The target is hemerythrin from Pseudomonadota: MPSTTATRSTAVRKSSTKASPRTPDAVTLLRADHKKVSDLFDQFEKSRSTAKKRQLVAQICQELTVHAQVEEEIFYPEVQAALRDKELVPEAKVEHQSIKDLIAAVEGVEPYGEDYDAKVKVMSEWVKHHVKEEQNEMFPKAKKSKLDLVELGQRLQSRKDELLAQYPTSH

The starting antibody Fv, with heavy (H:) and light (L:) chains each numbered sequentially: VH: QVQLVQSGAEVKKPGASVKVSCKAFGYTFTGHLIHWVRQAPGQGLEWVGWINPNNGNTNYAQKFQGRVTMTRDTSISTAYMELSRLRSDDTAVYYCARQGYLYGALDIWGQGTMVTVSS VL: DIQMTQSPSSVSASVGDRVTIACRASESIYINLNWYQQRPGKAPQLLIYAASNLYSGVPSRFSGSGSGTDFTLTINSLQPEDFATYYCQQLRYGRSTFGGGTKLEIK

A model of the two together, with the target as the first chain:
Amino acid sequence: MPSTTATRSTAVRKSSTKASPRTPDAVTLLRADHKKVSDLFDQFEKSRSTAKKRQLVAQICQELTVHAQVEEEIFYPEVQAALRDKELVPEAKVEHQSIKDLIAAVEGVEPYGEDYDAKVKVMSEWVKHHVKEEQNEMFPKAKKSKLDLVELGQRLQSRKDELLAQYPTSH
Amino acid sequence: QVQLVQSGAEVKKPGASVKVSCKAFGYTFTGHLIHWVRQAPGQGLEWVGWINPNNGNTNYAQKFQGRVTMTRDTSISTAYMELSRLRSDDTAVYYCARQGYLYGALDIWGQGTMVTVSS
Amino acid sequence: DIQMTQSPSSVSASVGDRVTIACRASESIYINLNWYQQRPGKAPQLLIYAASNLYSGVPSRFSGSGSGTDFTLTINSLQPEDFATYYCQQLRYGRSTFGGGTKLEIK
């Protein structure tokens, strides 16, 4: 049974606000997820192969779902509490619901024809909108807050690894 | 459309093996885990395990370790579950179900395969 | 493995009633809980995923809530087609478990 094997976690230290450029804090990790998905959507748009399109959509849906899960389970509750937020987190969750609905729509069909490509295109535009809102509004406020973004990043990565072990890897 | 179609009912004697098939239609077979879930008459759902059709990896409930083998043939989009050393309490409907992308939810189920183990 | 305790095991109700079904996990599963409806003689069907999200095509009279260890499924204004057995399911660490089920019977 995979579990958090964090051992002697010691006293909390408020040092992450001046983290080096290479420290993998929560915002850095989430931005990397956003870039990975953007790259996968670009590859889909350029692909002419039905087999490659199937692989890419599976990767996109897996990445989006894992990303949304760690945000909803860990990141959003922490941000909402730290900011006493009444708007950004609720809005992001609504946007996540729209993305989940699009994943479900794509999941239910074979990747053929104009309708499939249109669904993936719409999904890419909605994801782009959602990413923009997070990166321009939520993430800057999280960086200015009392959150330990380095510690939070470690929790996000650990949970992401657990979730990925439960999904097929399309290669 | 998107569906899972299972093989027909089986009647077996104690000590035998049974192999149930589950053929996928209308979606990318290798992009989703296939779970097997059984239900004894009048009882609840019991998770047996899953197979990753892309690489063949499996995860079995501890109760079935050593007796269950899950395989797949990607060329015909078909998953299989084989249960060996059958006992009368293995009598059940055996379902295959697809794991969707969303939170491990089983969004598409096969129609079920009745396996009866009787002497 | 994570144990799921579902209650009640059965409930009798009339059309138009509100019914609440509970599911408790032996340890925190965050929101990794799904609900299924099984009509007699049929395969289960996904009803709710991630504790509170209605699956496509599920009527809005169904709702789910909870996080951590305690979860509920609520059916508002019960309809004839809702008489079925309901199961919760968790899949947090790649090994799933189901609750024991709740049979909803017409009074």

All structures and changes in binding described here are computational predictions, not laboratory measurements.

## Step 1: CDR-H3 and the light chain

The first mutations are H:Tyr103→Phe/L:Asn32→Thr/L:Leu91→Ser. H:Tyr103 rests against the target's Gln69 and Lys100 and hydrogen-bonds to Glu72 (target residues carry no prefix). L:Asn32 bonds to Gln69 and Glu73, while L:Leu91 grazes Gln166.

The combination is predicted to be very harmful, and no reliable complex emerges. Losing the tyrosine hydroxyl may contribute, but the effects cannot be separated.

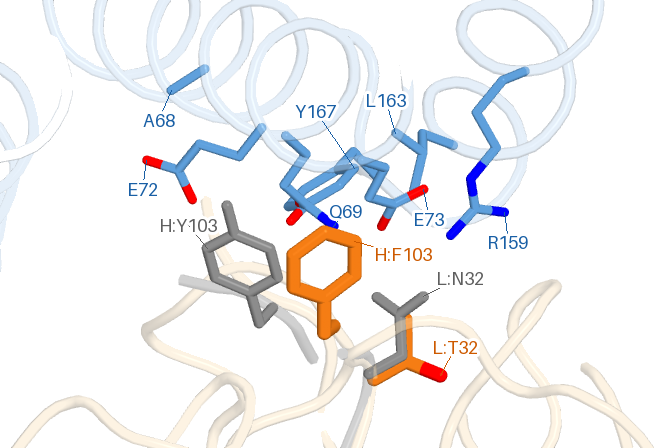
H:Tyr103→Phe/L:Asn32→Thr overlaid on the parent pose, with old side chains gray, new ones orange and target residues, including Gln69, Glu72 and Glu73, blue. These views use one predicted model apiece and draw its polar contacts as dashes; only those that persist from model to model count as bonds in the text.

## Step 2: An added methyl group

H:Gly104→Ala enlarges a residue that only brushes Tyr167. The variant is far inferior by the score and cannot be placed with confidence. The loop may need glycine's small size or backbone freedom here.

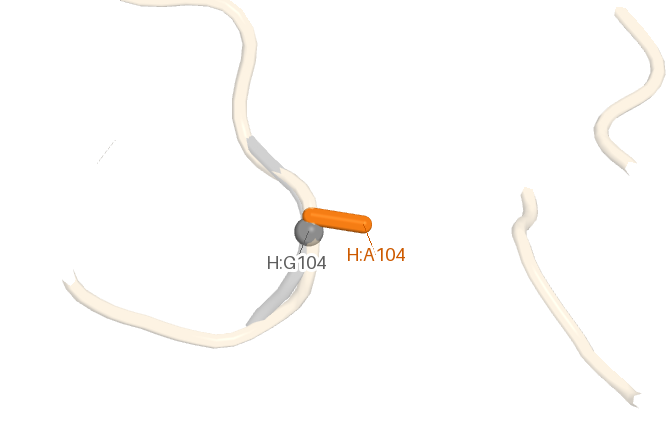
H:Gly104→Ala overlaid on the parent pose, with no target residue near enough to draw.

## Step 3: CDR-H1

In H:Gly26→Tyr/H:Gly31→Leu/H:Leu33→Asn, the outgoing glycines scarcely reach Glu110 and Pro168, respectively, while H:Leu33 lies against Pro168.

The change is computed to be favorable, and this variant becomes the parent sequence. H:Leu31 settles against Arg54 and Ala58, H:Asn33 keeps the Pro168 contact, and H:Tyr26 finds no lasting partner. Elsewhere, H:Arg98 gains a salt bridge to Glu107. Leucine covering more helix surface is a plausible explanation, though no mutation is tested alone.

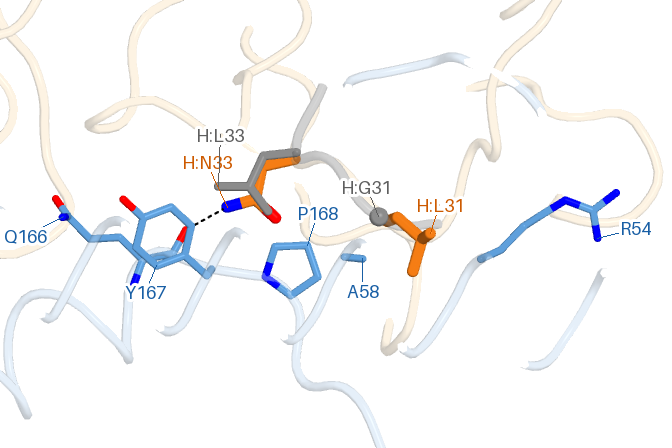
H:Gly31→Leu/H:Leu33→Asn beside Arg54, Ala58 and Pro168.

## Step 4: CDR-H3, CDR-L1 and CDR-L2

Next comes H:Tyr101→Lys/H:Leu102→His/L:Ile31→Tyr/L:Asn53→Gln. H:Tyr101 nestles among Ala58, Cys61, Ile103 and Glu107, and H:Leu102 covers Lys100, Ile103 and Ala104. L:Ile31 touches Glu73, and L:Asn53 bonds to Lys100.

This variant is expected to be a much weaker binder, with no dependable pose. Charged or polar groups at H:101 and H:102 probably suit this largely nonpolar patch poorly, although the light-chain mutations may share the blame.

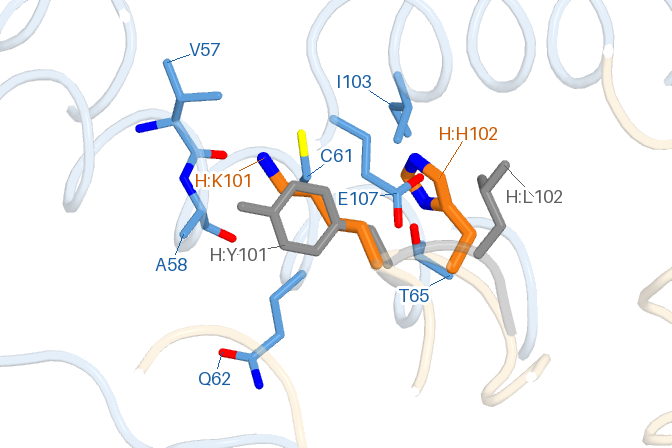
H:Tyr101→Lys/H:Leu102→His superimposed on the parent pose near Ala58, Cys61 and Ile103.

## Step 5: A ring at H:100

H:Gly100→Tyr replaces a residue in marginal contact with Glu107. The mutation is expected to reduce affinity sharply. The binding geometry becomes uncertain, perhaps because the ring crowds the interface or reshapes CDR-H3.

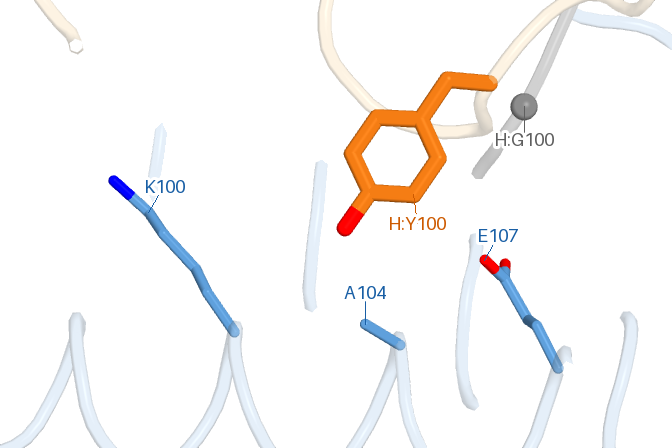
H:Gly100→Tyr with Lys100, Ala104 and Glu107.

## Step 6: Redistributing bulk

The mutations are H:Asn52→Tyr/H:Leu102→Gly/H:Tyr103→Thr. H:Asn52 skims Pro168 and Thr169, and H:Leu102 lies over Lys100, Ile103 and Ala104. H:Tyr103 leans on Thr65, Gln69 and Lys100, bonding to Glu72 and Lys100.

Together they are computed to be strongly unfavorable, and no convincing complex forms. Shrinking adjacent CDR-H3 side chains likely removes central packing; the role of H:Tyr52 is unresolved.

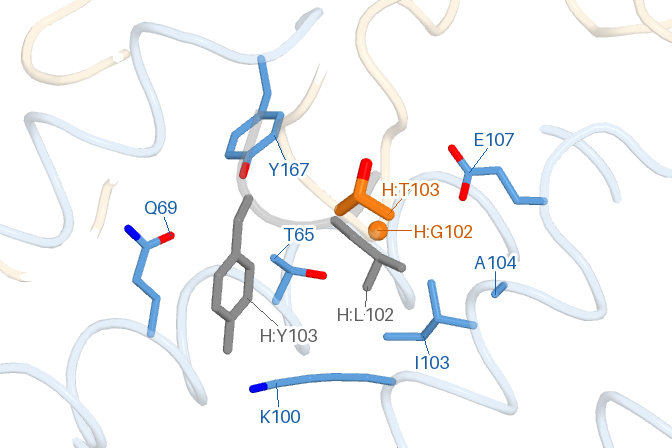
H:Leu102→Gly/H:Tyr103→Thr placed on the parent pose near Thr65, Gln69, Lys100 and Ala104.

## Step 7: A hydroxyl at L:53

L:Asn53→Ser shortens a side chain that hydrogen-bonds to Lys100. It is predicted to be harmless but offers no advantage, so the parent sequence keeps asparagine. Serine bonds to Gln97 instead, as does L:Tyr49, suggesting an even exchange of polar contacts.

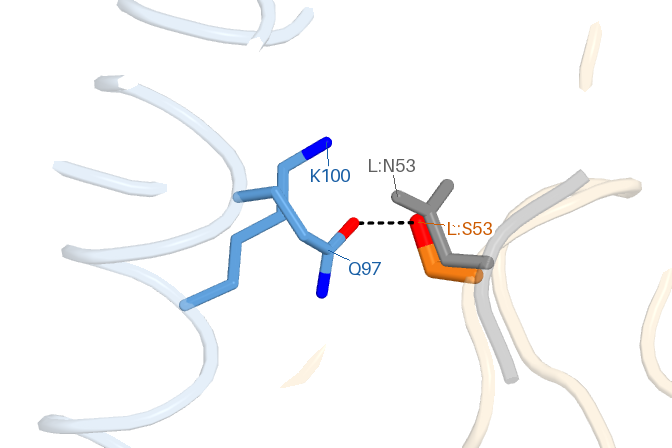
L:Asn53→Ser with Gln97 and Lys100.

## Step 8: A hydroxyl at L:32

L:Asn32→Ser shortens a side chain that hydrogen-bonds to Gln69. It is expected to enhance affinity and enters the parent sequence.

Serine retains the Gln69 bond and adds one to Arg159, while H:Tyr101 and H:Tyr103 gain backbone hydrogen bonds with Tyr167. The smaller residue may let the neighboring loops seat more closely.

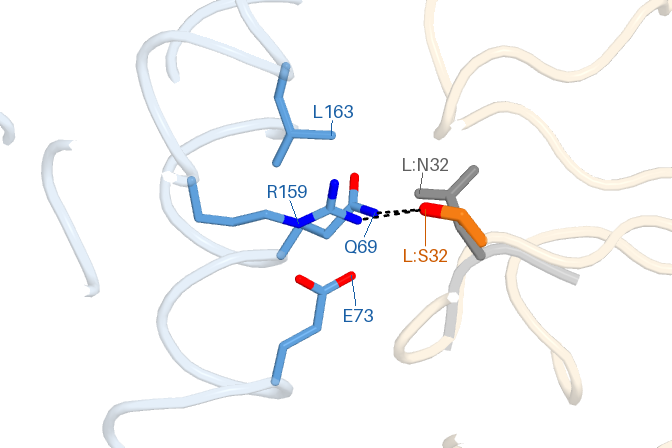
L:Asn32→Ser among Gln69, Glu73, Arg159 and Leu163.

## Step 9: CDR-H1 and CDR-L3

H:Tyr26→Gly/H:Leu31→Ser/L:Leu91→Phe alters, in order, a faint contact with Glu110, packing against Arg54 and Ala58, and packing against Gln166.

By the score the result is greatly inferior, and its placement is unreliable. Serine may give up useful nonpolar contact, or phenylalanine may be too bulky beside Gln166; this step cannot tell which.

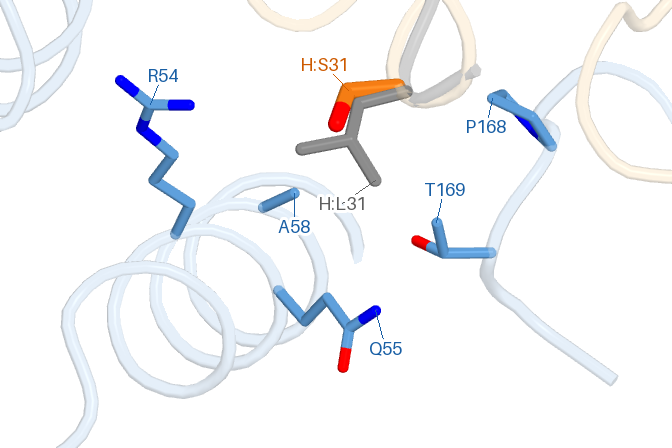
H:Leu31→Ser overlaid on the parent pose beside Arg54, Gln55 and Ala58.

## Step 10: A charge at L:53

L:Asn53→Asp turns the amide bonded to Lys100 into a carboxylate. The mutation is predicted to be harmful and is dropped.

Aspartate forms a salt bridge with Lys100 but also sits near Glu72, where repulsion may outweigh the attraction. Farther away, the salt bridge from L:Arg92 to Glu162 and the packing of L:Leu91 against Gln166 disappear, although other contacts form. A charge has to suit its whole neighborhood.

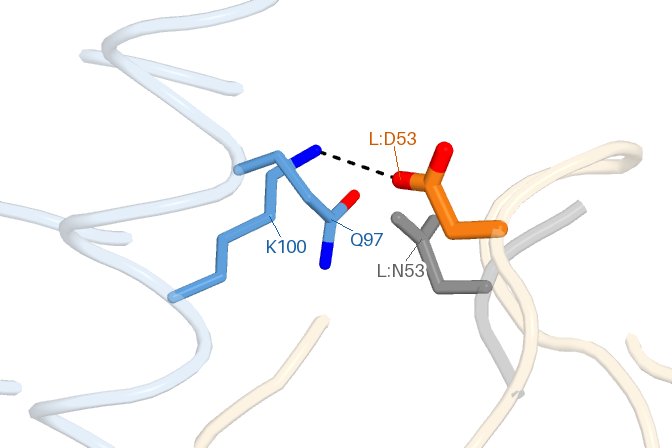
L:Asn53→Asp with Gln97 and Lys100.

## Step 11: CDR-H2, CDR-H3 and CDR-L1

This step combines H:Asn52→Leu/H:Gly100→Asp/H:Tyr103→Gln/L:Ser32→Asn. H:Asn52 touches Pro168, and H:Gly100 lies just within reach of Glu107 and Tyr167. H:Tyr103 engages Thr65, Gln69, Glu72 and Lys100, while L:Ser32 links Gln69 and Arg159.

A far weaker binder is expected, and no pose is trustworthy. Reversing step 8, removing an aromatic ring and putting an acid near Glu107 could all contribute.

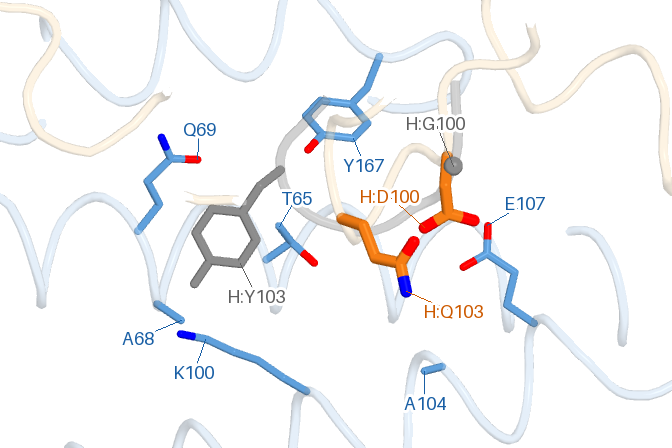
H:Gly100→Asp/H:Tyr103→Gln superimposed on the parent pose near Gln69, Lys100 and Glu107.

## Step 12: Valine at H:103

H:Tyr103→Val changes only the residue that rests on Thr65, Gln69 and Lys100 and bonds to Glu72, Lys100 and Tyr167. It is computed to be highly unfavorable.

Valine makes only glancing contact with Thr65 and Tyr167. L:Tyr30 and L:Ile31 also lose packing, and new contacts from L:Arg92 do not compensate. A short, branched side chain apparently cannot fill this site.

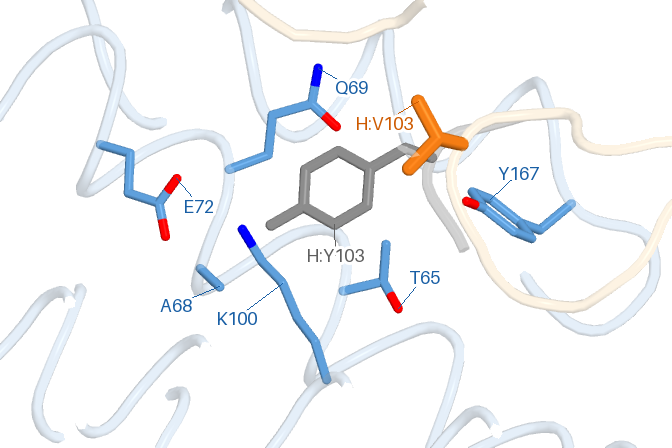
H:Tyr103→Val with Thr65, Gln69, Glu72, Lys100 and Tyr167.

## Step 13: CDR-H3 and CDR-L3

H:Tyr101→Leu/H:Leu102→Val/H:Tyr103→Asp/L:Arg92→Trp replaces the heavy-chain segment covering Cys61, Thr65, Lys100 and Ile103, plus an arginine paired with Glu162 but close to Arg159.

The set is predicted to be severely harmful, leaving no well-defined complex. Smaller CDR-H3 residues probably underfill the site, and aspartate may repel Glu72, but individual effects remain unknown.

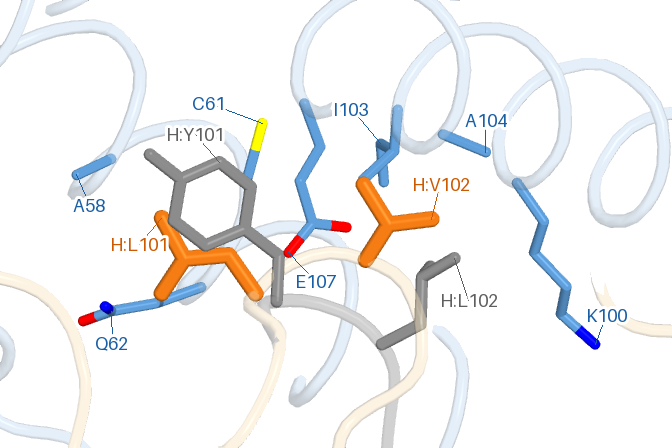
H:Tyr101→Leu/H:Leu102→Val placed on the parent pose near Cys61, Lys100 and Ile103.

## Step 14: CDR-H3 and CDR-L1

In H:Tyr101→Trp/H:Tyr103→Trp/H:Asp107→Asn/L:Ile31→Leu, the outgoing tyrosines occupy the patches around Cys61 and Gln69, respectively. H:Asp107 lies near the like-charged Glu107, and L:Ile31 touches Glu73.

The variant is superior by the score and is retained. H:Trp101 keeps the tyrosine's contacts and extends to Val57, Gln62 and Val106. H:Trp103 reaches Ala68 and bonds to Gln69, giving up the bonds to Glu72, Lys100 and Tyr167. H:Asn107 hydrogen-bonds to Glu107, while L:Leu31 adds packing against Glu72 and a backbone bond with Glu73. Broader aromatic packing and relief of repulsion are both plausible causes, though neither is isolated.

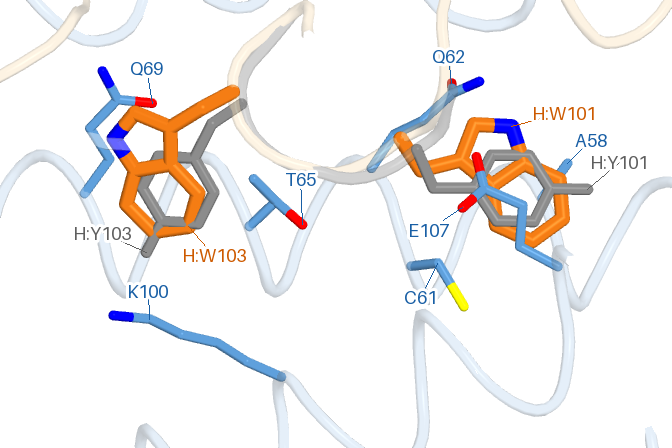
H:Tyr101→Trp/H:Tyr103→Trp among Cys61, Gln62, Thr65, Gln69 and Lys100.

## The resulting design

The best design carries the mutations of steps 3, 8 and 14 and is expected to be a much stronger binder than the starting Fv: VH: QVQLVQSGAEVKKPGASVKVSCKAFYYTFTLHNIHWVRQAPGQGLEWVGWINPNNGNTNYAQKFQGRVTMTRDTSISTAYMELSRLRSDDTAVYYCARQGWLWGALNIWGQGTMVTVSS VL: DIQMTQSPSSVSASVGDRVTIACRASESIYLSLNWYQQRPGKAPQLLIYAASNLYSGVPSRFSGSGSGTDFTLTINSLQPEDFATYYCQQLRYGRSTFGGGTKLEIK

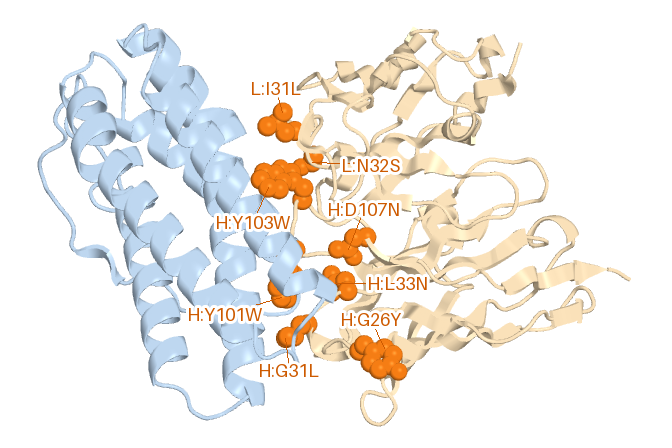
The final complex, with the target pale blue, the binder pale orange and side chains that differ from the start as orange spheres.

## What this target wants

The predictions favor a CDR-H3 that lays large side chains across the target's helices: aromatics at H:101 and H:103, both tryptophan in the best design, with H:Leu102 between them. Around this core they favor a small hydrogen-bonding serine at L:32. Nonpolar H:Leu31 against Arg54 and Ala58, L:Leu31 against Glu72 and Glu73, and neutral H:Asn107 beside Glu107 also belong to favored combinations. At L:53, neutral asparagine and serine serve about equally.

The predictions argue against shrinking the CDR-H3 core, adding bulk at the flanking H:Gly100 and H:Gly104, and placing acidic side chains near Glu72 or Glu107.